The binder covers a stretch of strands and flanking loops on a bacterial CENP-V/GFA domain-containing protein, a surface that mixes hydrophobic side chains with polar and charged ones.

Target sequence: MGSARYEGSCHCGRVAYEVEVDLDKTITCNCSYCQRRGSVLAFSPAQAFTLLKGEEALTEYRFNTQKIQHLFCESCGIESFARASLPDGTPMVAINARCLSGVEPAELQPTLYDGRSR

The starting design is a 90-residue minibinder: SVYSLKDLIRDFAKNATFMGFFEDDNGYFLTVFIFNYKDGSKITYIFYEDKDGNYYLVVIREDKDGNQVEETSKFKKDKDGEWVVILPDQ

Structure prediction before any mutation:
């Protein structure tokens, strides 16, 4: 199923966006942050992502290297996406596929990335 | 051959099966590219930066039976300030 356009949101709807992602290319990570969140991640360049509303409702969290901007809705607490730049400066987004409209989470087949053993 | 950090990332972003960024439990920011091949083998490339600002490339080659070989290479700045790495030719 290649790349397609999806709409995504937090739970309360204050934060909403469009994104082009390939849901055949999803990943879960077992590091301590990801274990607690339970997100199924898909990645896209930032140019494939458009925030439609809710910039004012976003609250950020950063830890360790401070390079990943985790963004969640201040009202409902859902982190529907995160931002970072790759080492070459390319801006990227990580999408929580569970937050995309029309997506059945049980049908996602994510690859496990082992974030503990490095 | 000598490869630049920017050229490697640009090429891998076009061609990889999977790509992503992560922060591991050791506190490193990782940029990960995975290439899956038809014979069941795969290659994982991981870029990371240490506390002194040096860049590294980890290459993990896994054959179809799951046997892994891992190598780590360190980038150096060339005379123009570009991060480059020396890797074996194919």

Each mutant is made from the best design so far, the incumbent, and compared with it. All structures and outcomes here are computed predictions, untested by experiment.

Q: Binder Met19 rests against target Met92. Which tag fits the Met19Val mutant: better, worse or tie?

A: A predicted tie, so methionine stays. Valine still reaches Met92, suggesting that a shorter hydrophobic side chain suffices.

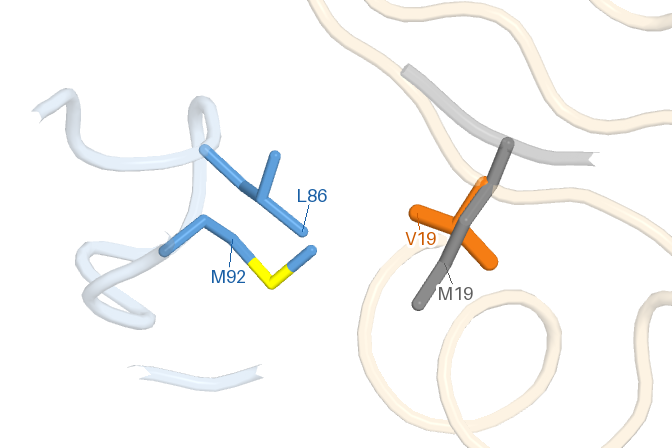
Met19Val beside target Leu86 and Met92, with the old side chain gray, the new one orange and target residues blue. Each close-up shows one of several predicted models, with close polar atoms joined by dashes; some don't hold up in repeat predictions, and the text doesn't count them.

Q: Binder Glu23 lies along target Phe63, Asn64 and Thr65, hydrogen-bonding to the last. Does Glu23Tyr compromise recognition?

A: No, predicted recognition is unaffected, and the incumbent stands. Tyrosine hydrogen-bonds to that target loop's backbone and reaches Ile68, but binder Asp25 loses target Cys31 and Ser32. Gains and losses may cancel.

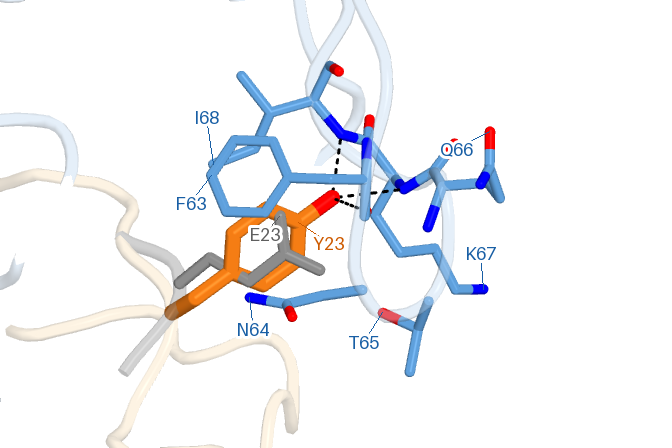
Glu23Tyr with the target loop from Phe63 to Ile68.

Q: Binder Phe22 sits against target Ile27, Cys29, Phe43 and Tyr113, while binder Gly27 grazes target Asn64 and Thr65. Could Phe22Trp with Gly27Leu boost binding?

A: No, predicted binding falls, and both edits are dropped. Leucine meets Asn64, but tryptophan loses Ile27 and Phe43. The larger ring may fit poorly, though either edit could be responsible.

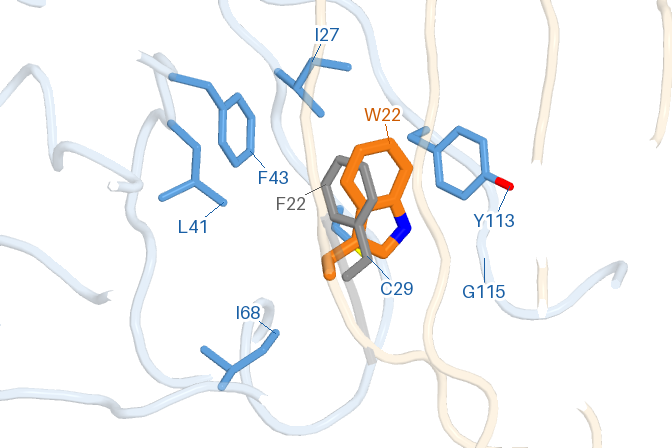
Phe22Trp among target residues including Ile27, Cys29, Phe43 and Tyr113.

Q: Binder Thr44, on a strand, has no lasting contact with the target. Is Thr44Tyr better, worse or a tie?

A: A computed tie, so threonine remains. Tyrosine finds no steady partner either, probably because it lies outside the interface.

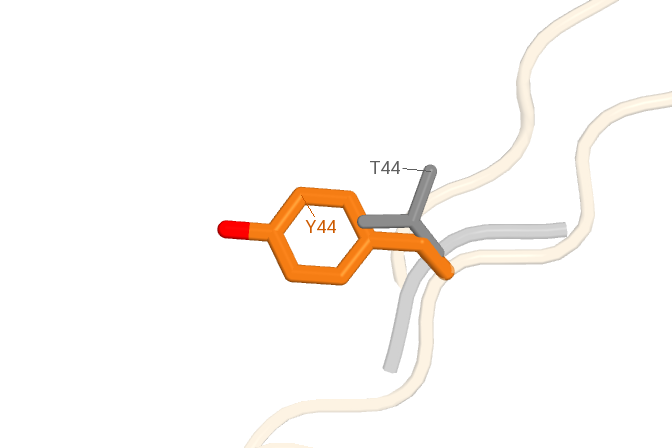
Thr44Tyr, with no target residue near enough to draw.

Q: On the binder's helix, Lys6 touches target Asp88, and Ile9 touches target Leu86, Pro87 and Asp88. Does Lys6Asn with Ile9Lys compromise recognition?

A: Yes, modelled recognition suffers, and neither edit is kept. Both positions disengage, and binder Leu5 loses target Pro87. A charge replacing hydrophobic isoleucine may unseat the helix, but the edits' effects cannot be separated.

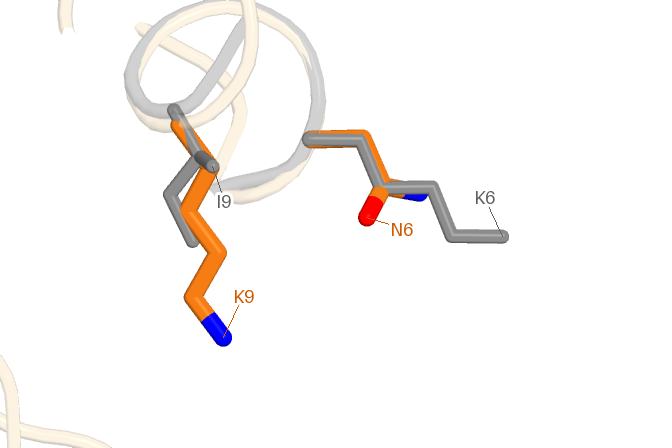
Lys6Asn and Ile9Lys, with the old binder laid onto the new pose and no target residue close enough to draw.

Q: Binder Ile60, on a strand, only brushes target Arg118. Could Ile60Val strengthen binding?

A: No, binding is expected to stay level, and isoleucine is retained. The shorter valine loses that marginal contact, which apparently contributes little.

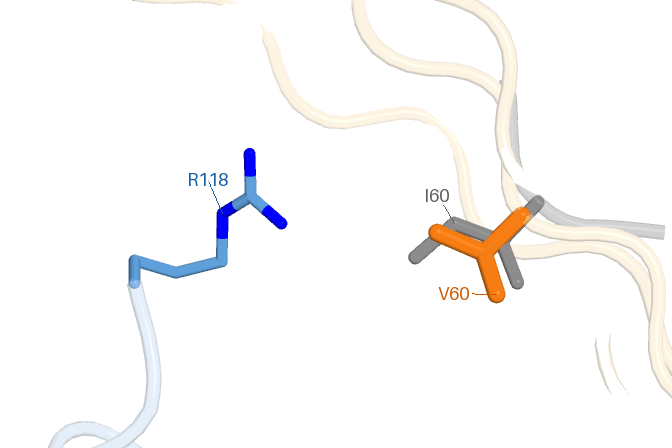
Ile60Val near target Arg118.

Q: Binder Glu70 forms a salt bridge with target Arg118. How would you tag Glu70Gln: better, worse or tie?

A: The prediction is a tie, leaving the incumbent in place. Neutral glutamine hardly reaches Arg118, so the bridge seems dispensable, perhaps because water competes for these charges.

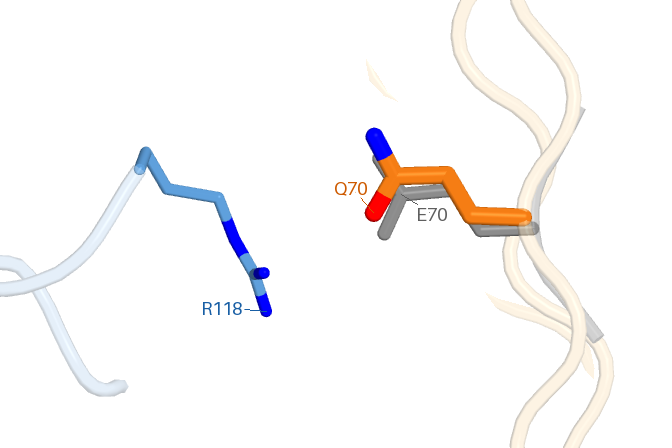
Glu70Gln near target Arg118.

Q: Binder Glu23 hydrogen-bonds to target Thr65 through both its backbone and its side chain. Does Glu23Phe impair recognition?

A: No, computed recognition holds steady, and glutamate stays. The ring lies against target Phe63, Asn64 and Ile68, while binder Asp25 again loses target Cys31 and Ser32. As with tyrosine, new packing may offset lost hydrogen bonds.

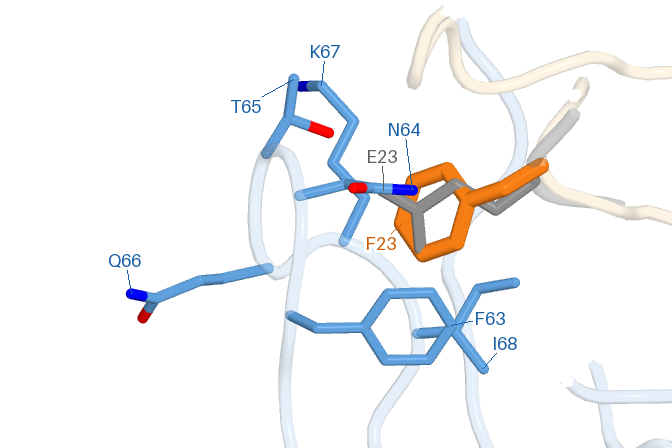
Glu23Phe with target residues Phe63 through Ile68.

Q: Asn26, in a binder loop, hydrogen-bonds to the backbone of target Arg118. Could Asn26Trp raise affinity?

A: No, predicted affinity is about the same, so the edit is set aside. Tryptophan leans on Arg118 and bonds to the backbone of target Arg116 instead, plausibly an even trade.

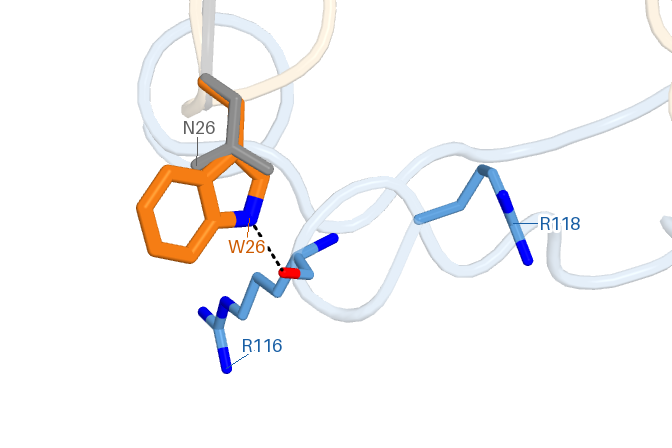
Asn26Trp beside target Arg116 and Arg118.

Q: Binder Phe18, on a strand, contacts target Lys25 and Ile27. Does Phe18Leu come out better, worse or tied?

A: Better in the prediction, making this mutant the incumbent. Leucine keeps Ile27 and exchanges Lys25 for target Thr111, while binder Met19 gains target Leu86. A smaller side chain may settle more easily against these target strands.

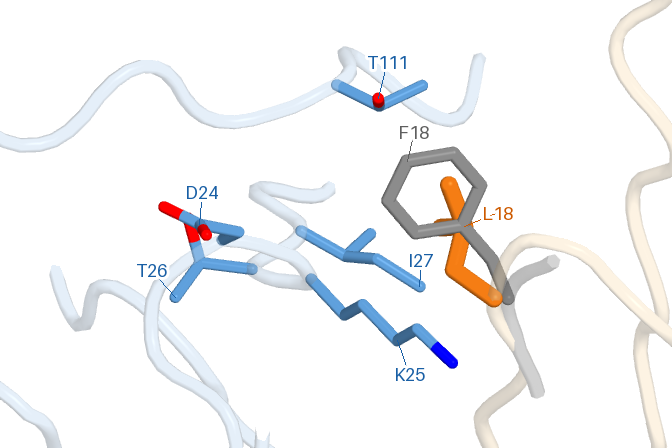
Phe18Leu with target residues including Lys25, Thr26, Ile27 and Thr111.

Q: Binder Tyr48, on a strand, has no steady target partner. Does Tyr48Glu compromise recognition?

A: No, modelled recognition is unchanged, and tyrosine remains. Glutamate forms a salt bridge with target Arg118, while binder Thr31 loses target Pro87. Pairing a charge with this arginine again seems to count for little.

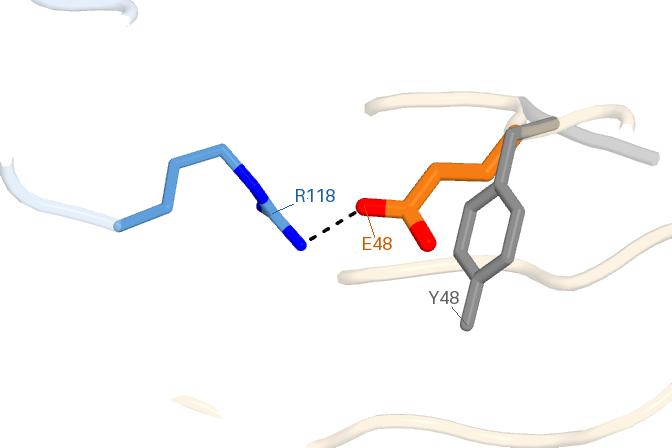
Tyr48Glu near target Arg118.

Q: Ala13, on the binder's helix, makes no persistent target contact. Could Ala13Leu boost binding?

A: Yes, predicted binding improves, and Leu13 joins Leu18 in the incumbent. It nestles against target Leu86, Thr90 and Met92, and binder Leu5 gains target Asp88. The longer side chain probably buries a largely hydrophobic patch that alanine cannot reach.

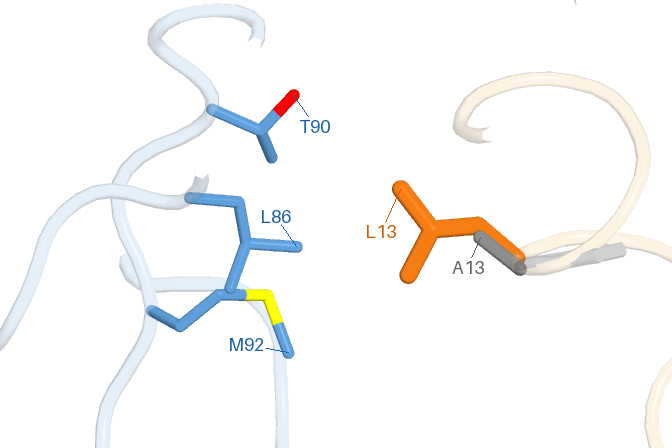
Ala13Leu with target Leu86, Thr90 and Met92.

Q: Binder Glu49 and Glu70 form salt bridges with target Lys67 and Arg118, respectively. Is Glu49Asn with Glu70Asn better, worse or a tie?

A: A modelled tie, so both glutamates stay. Asn49 only skims Lys67, and Asn70 loses contact. Either the bridges matter little, or new contacts from binder Thr17 and Leu18 to target Lys25 compensate.

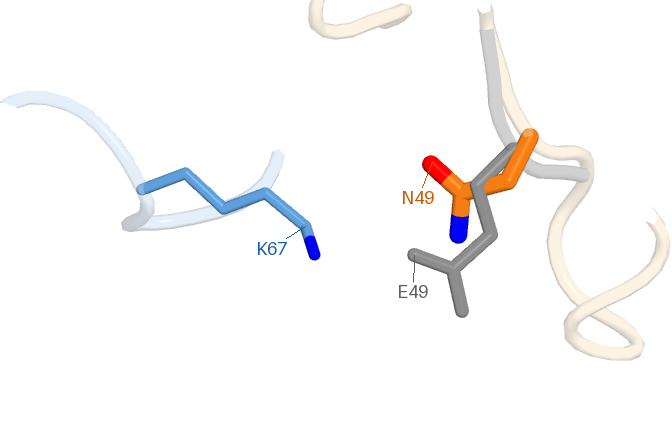
Glu49Asn near target Lys67.

Q: Binder Tyr55, on a strand, rests on target Pro87. Does Tyr55Leu harm recognition?

A: No, recognition is predicted to hold, and the incumbent is unchanged. Leucine also covers Pro87, suggesting that an aromatic ring is unnecessary, although binder Lys6 and Ile9 lose target Asp88 and Pro87, respectively.

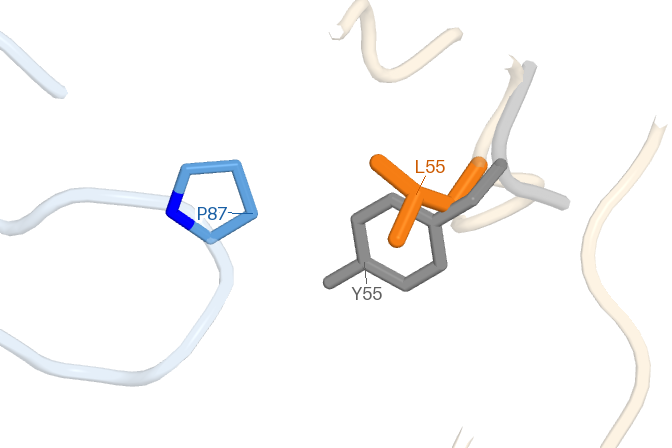
Tyr55Leu beside target Pro87.

Q: Binder Leu18 touches target Ile27 and Thr111, while binder Asp24 lightly brushes target Asn64, Gly115 and Arg118. Could Leu18Asn with Asp24Ser raise affinity?

A: Yes, computed affinity rises, and both edits enter the incumbent. Asn18 contacts target Lys25 and Ile27 and hydrogen-bonds to Thr111 and the Thr26 backbone. Ser24 bonds to the Arg118 backbone and, through its own backbone, to Asn64. Compact polar residues may suit these partners, but neither edit can be credited alone. The Asn64 bond also appears in tied and worse mutants, so it is unlikely to explain the gain.

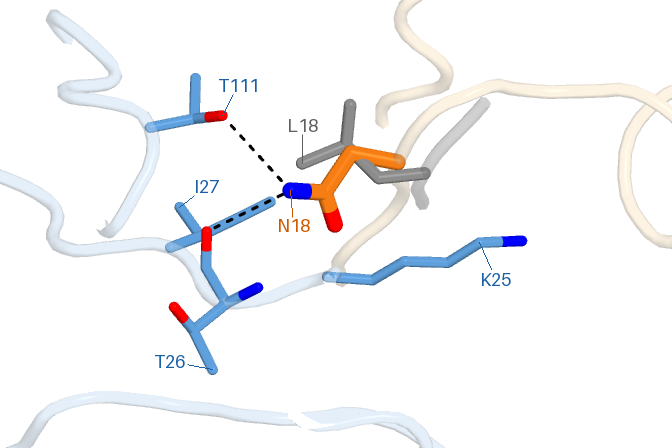
Leu18Asn with target Lys25, Thr26, Ile27 and Thr111.

Q: Binder Phe29, on a strand, lies against target Thr65, Lys67, Ile68 and Ala84. Which tag suits Phe29Gln: better, worse or tie?

A: Worse, by prediction, so phenylalanine stays. Glutamine keeps Lys67 and Ile68 and hydrogen-bonds to the backbone of target Ser85, but loses Thr65 and Ala84. The new bond probably cannot repay the loss of the ring's broad nonpolar packing.

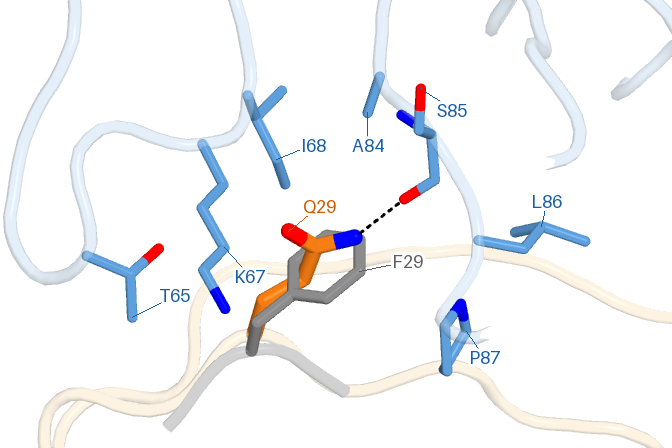
Phe29Gln among target residues including Thr65, Lys67, Ile68, Ala84 and Ser85.

The best design overall carries Ala13Leu, Phe18Asn (by way of leucine) and Asp24Ser. It is predicted to be far better than the start, and its interface is modelled with confidence.

Final sequence: SVYSLKDLIRDFLKNATNMGFFESDNGYFLTVFIFNYKDGSKITYIFYEDKDGNYYLVVIREDKDGNQVEETSKFKKDKDGEWVVILPDQ

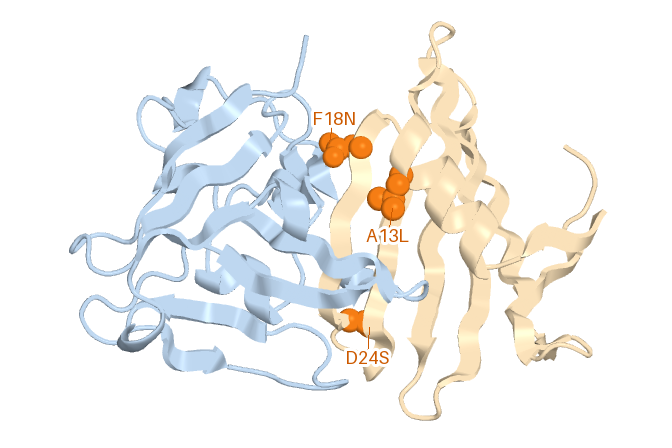
The whole final complex, with the target pale blue, the binder pale orange and side chains that differ from the start as orange spheres.

For this target, the predictions favor an aromatic center. Binder Phe22 covers target Ile27, Cys29, Phe43 and Tyr113, and binder Phe29 covers target Ile68, Ala84 and nearby loop residues. Binder Phe21, never edited, packs broadly around target Phe43 and Met92. On the binder's helix, they favor aliphatic side chains: leucine at 13 against target Leu86, Thr90 and Met92, and probably isoleucine at 9 against target Pro87.

At binder position 18, leucine is preferred to phenylalanine, and hydrogen-bonding asparagine does better still when paired with serine at 24. Binder positions 19, 23, 26, 44, 55 and 60 tolerate the replacements tried, and salt bridges to target Lys67 or Arg118 make little predicted difference. The changes to avoid, by these predictions, are glutamine at 29, the bulky pairing of Trp22 with Leu27, and the polar pairing of Asn6 with Lys9.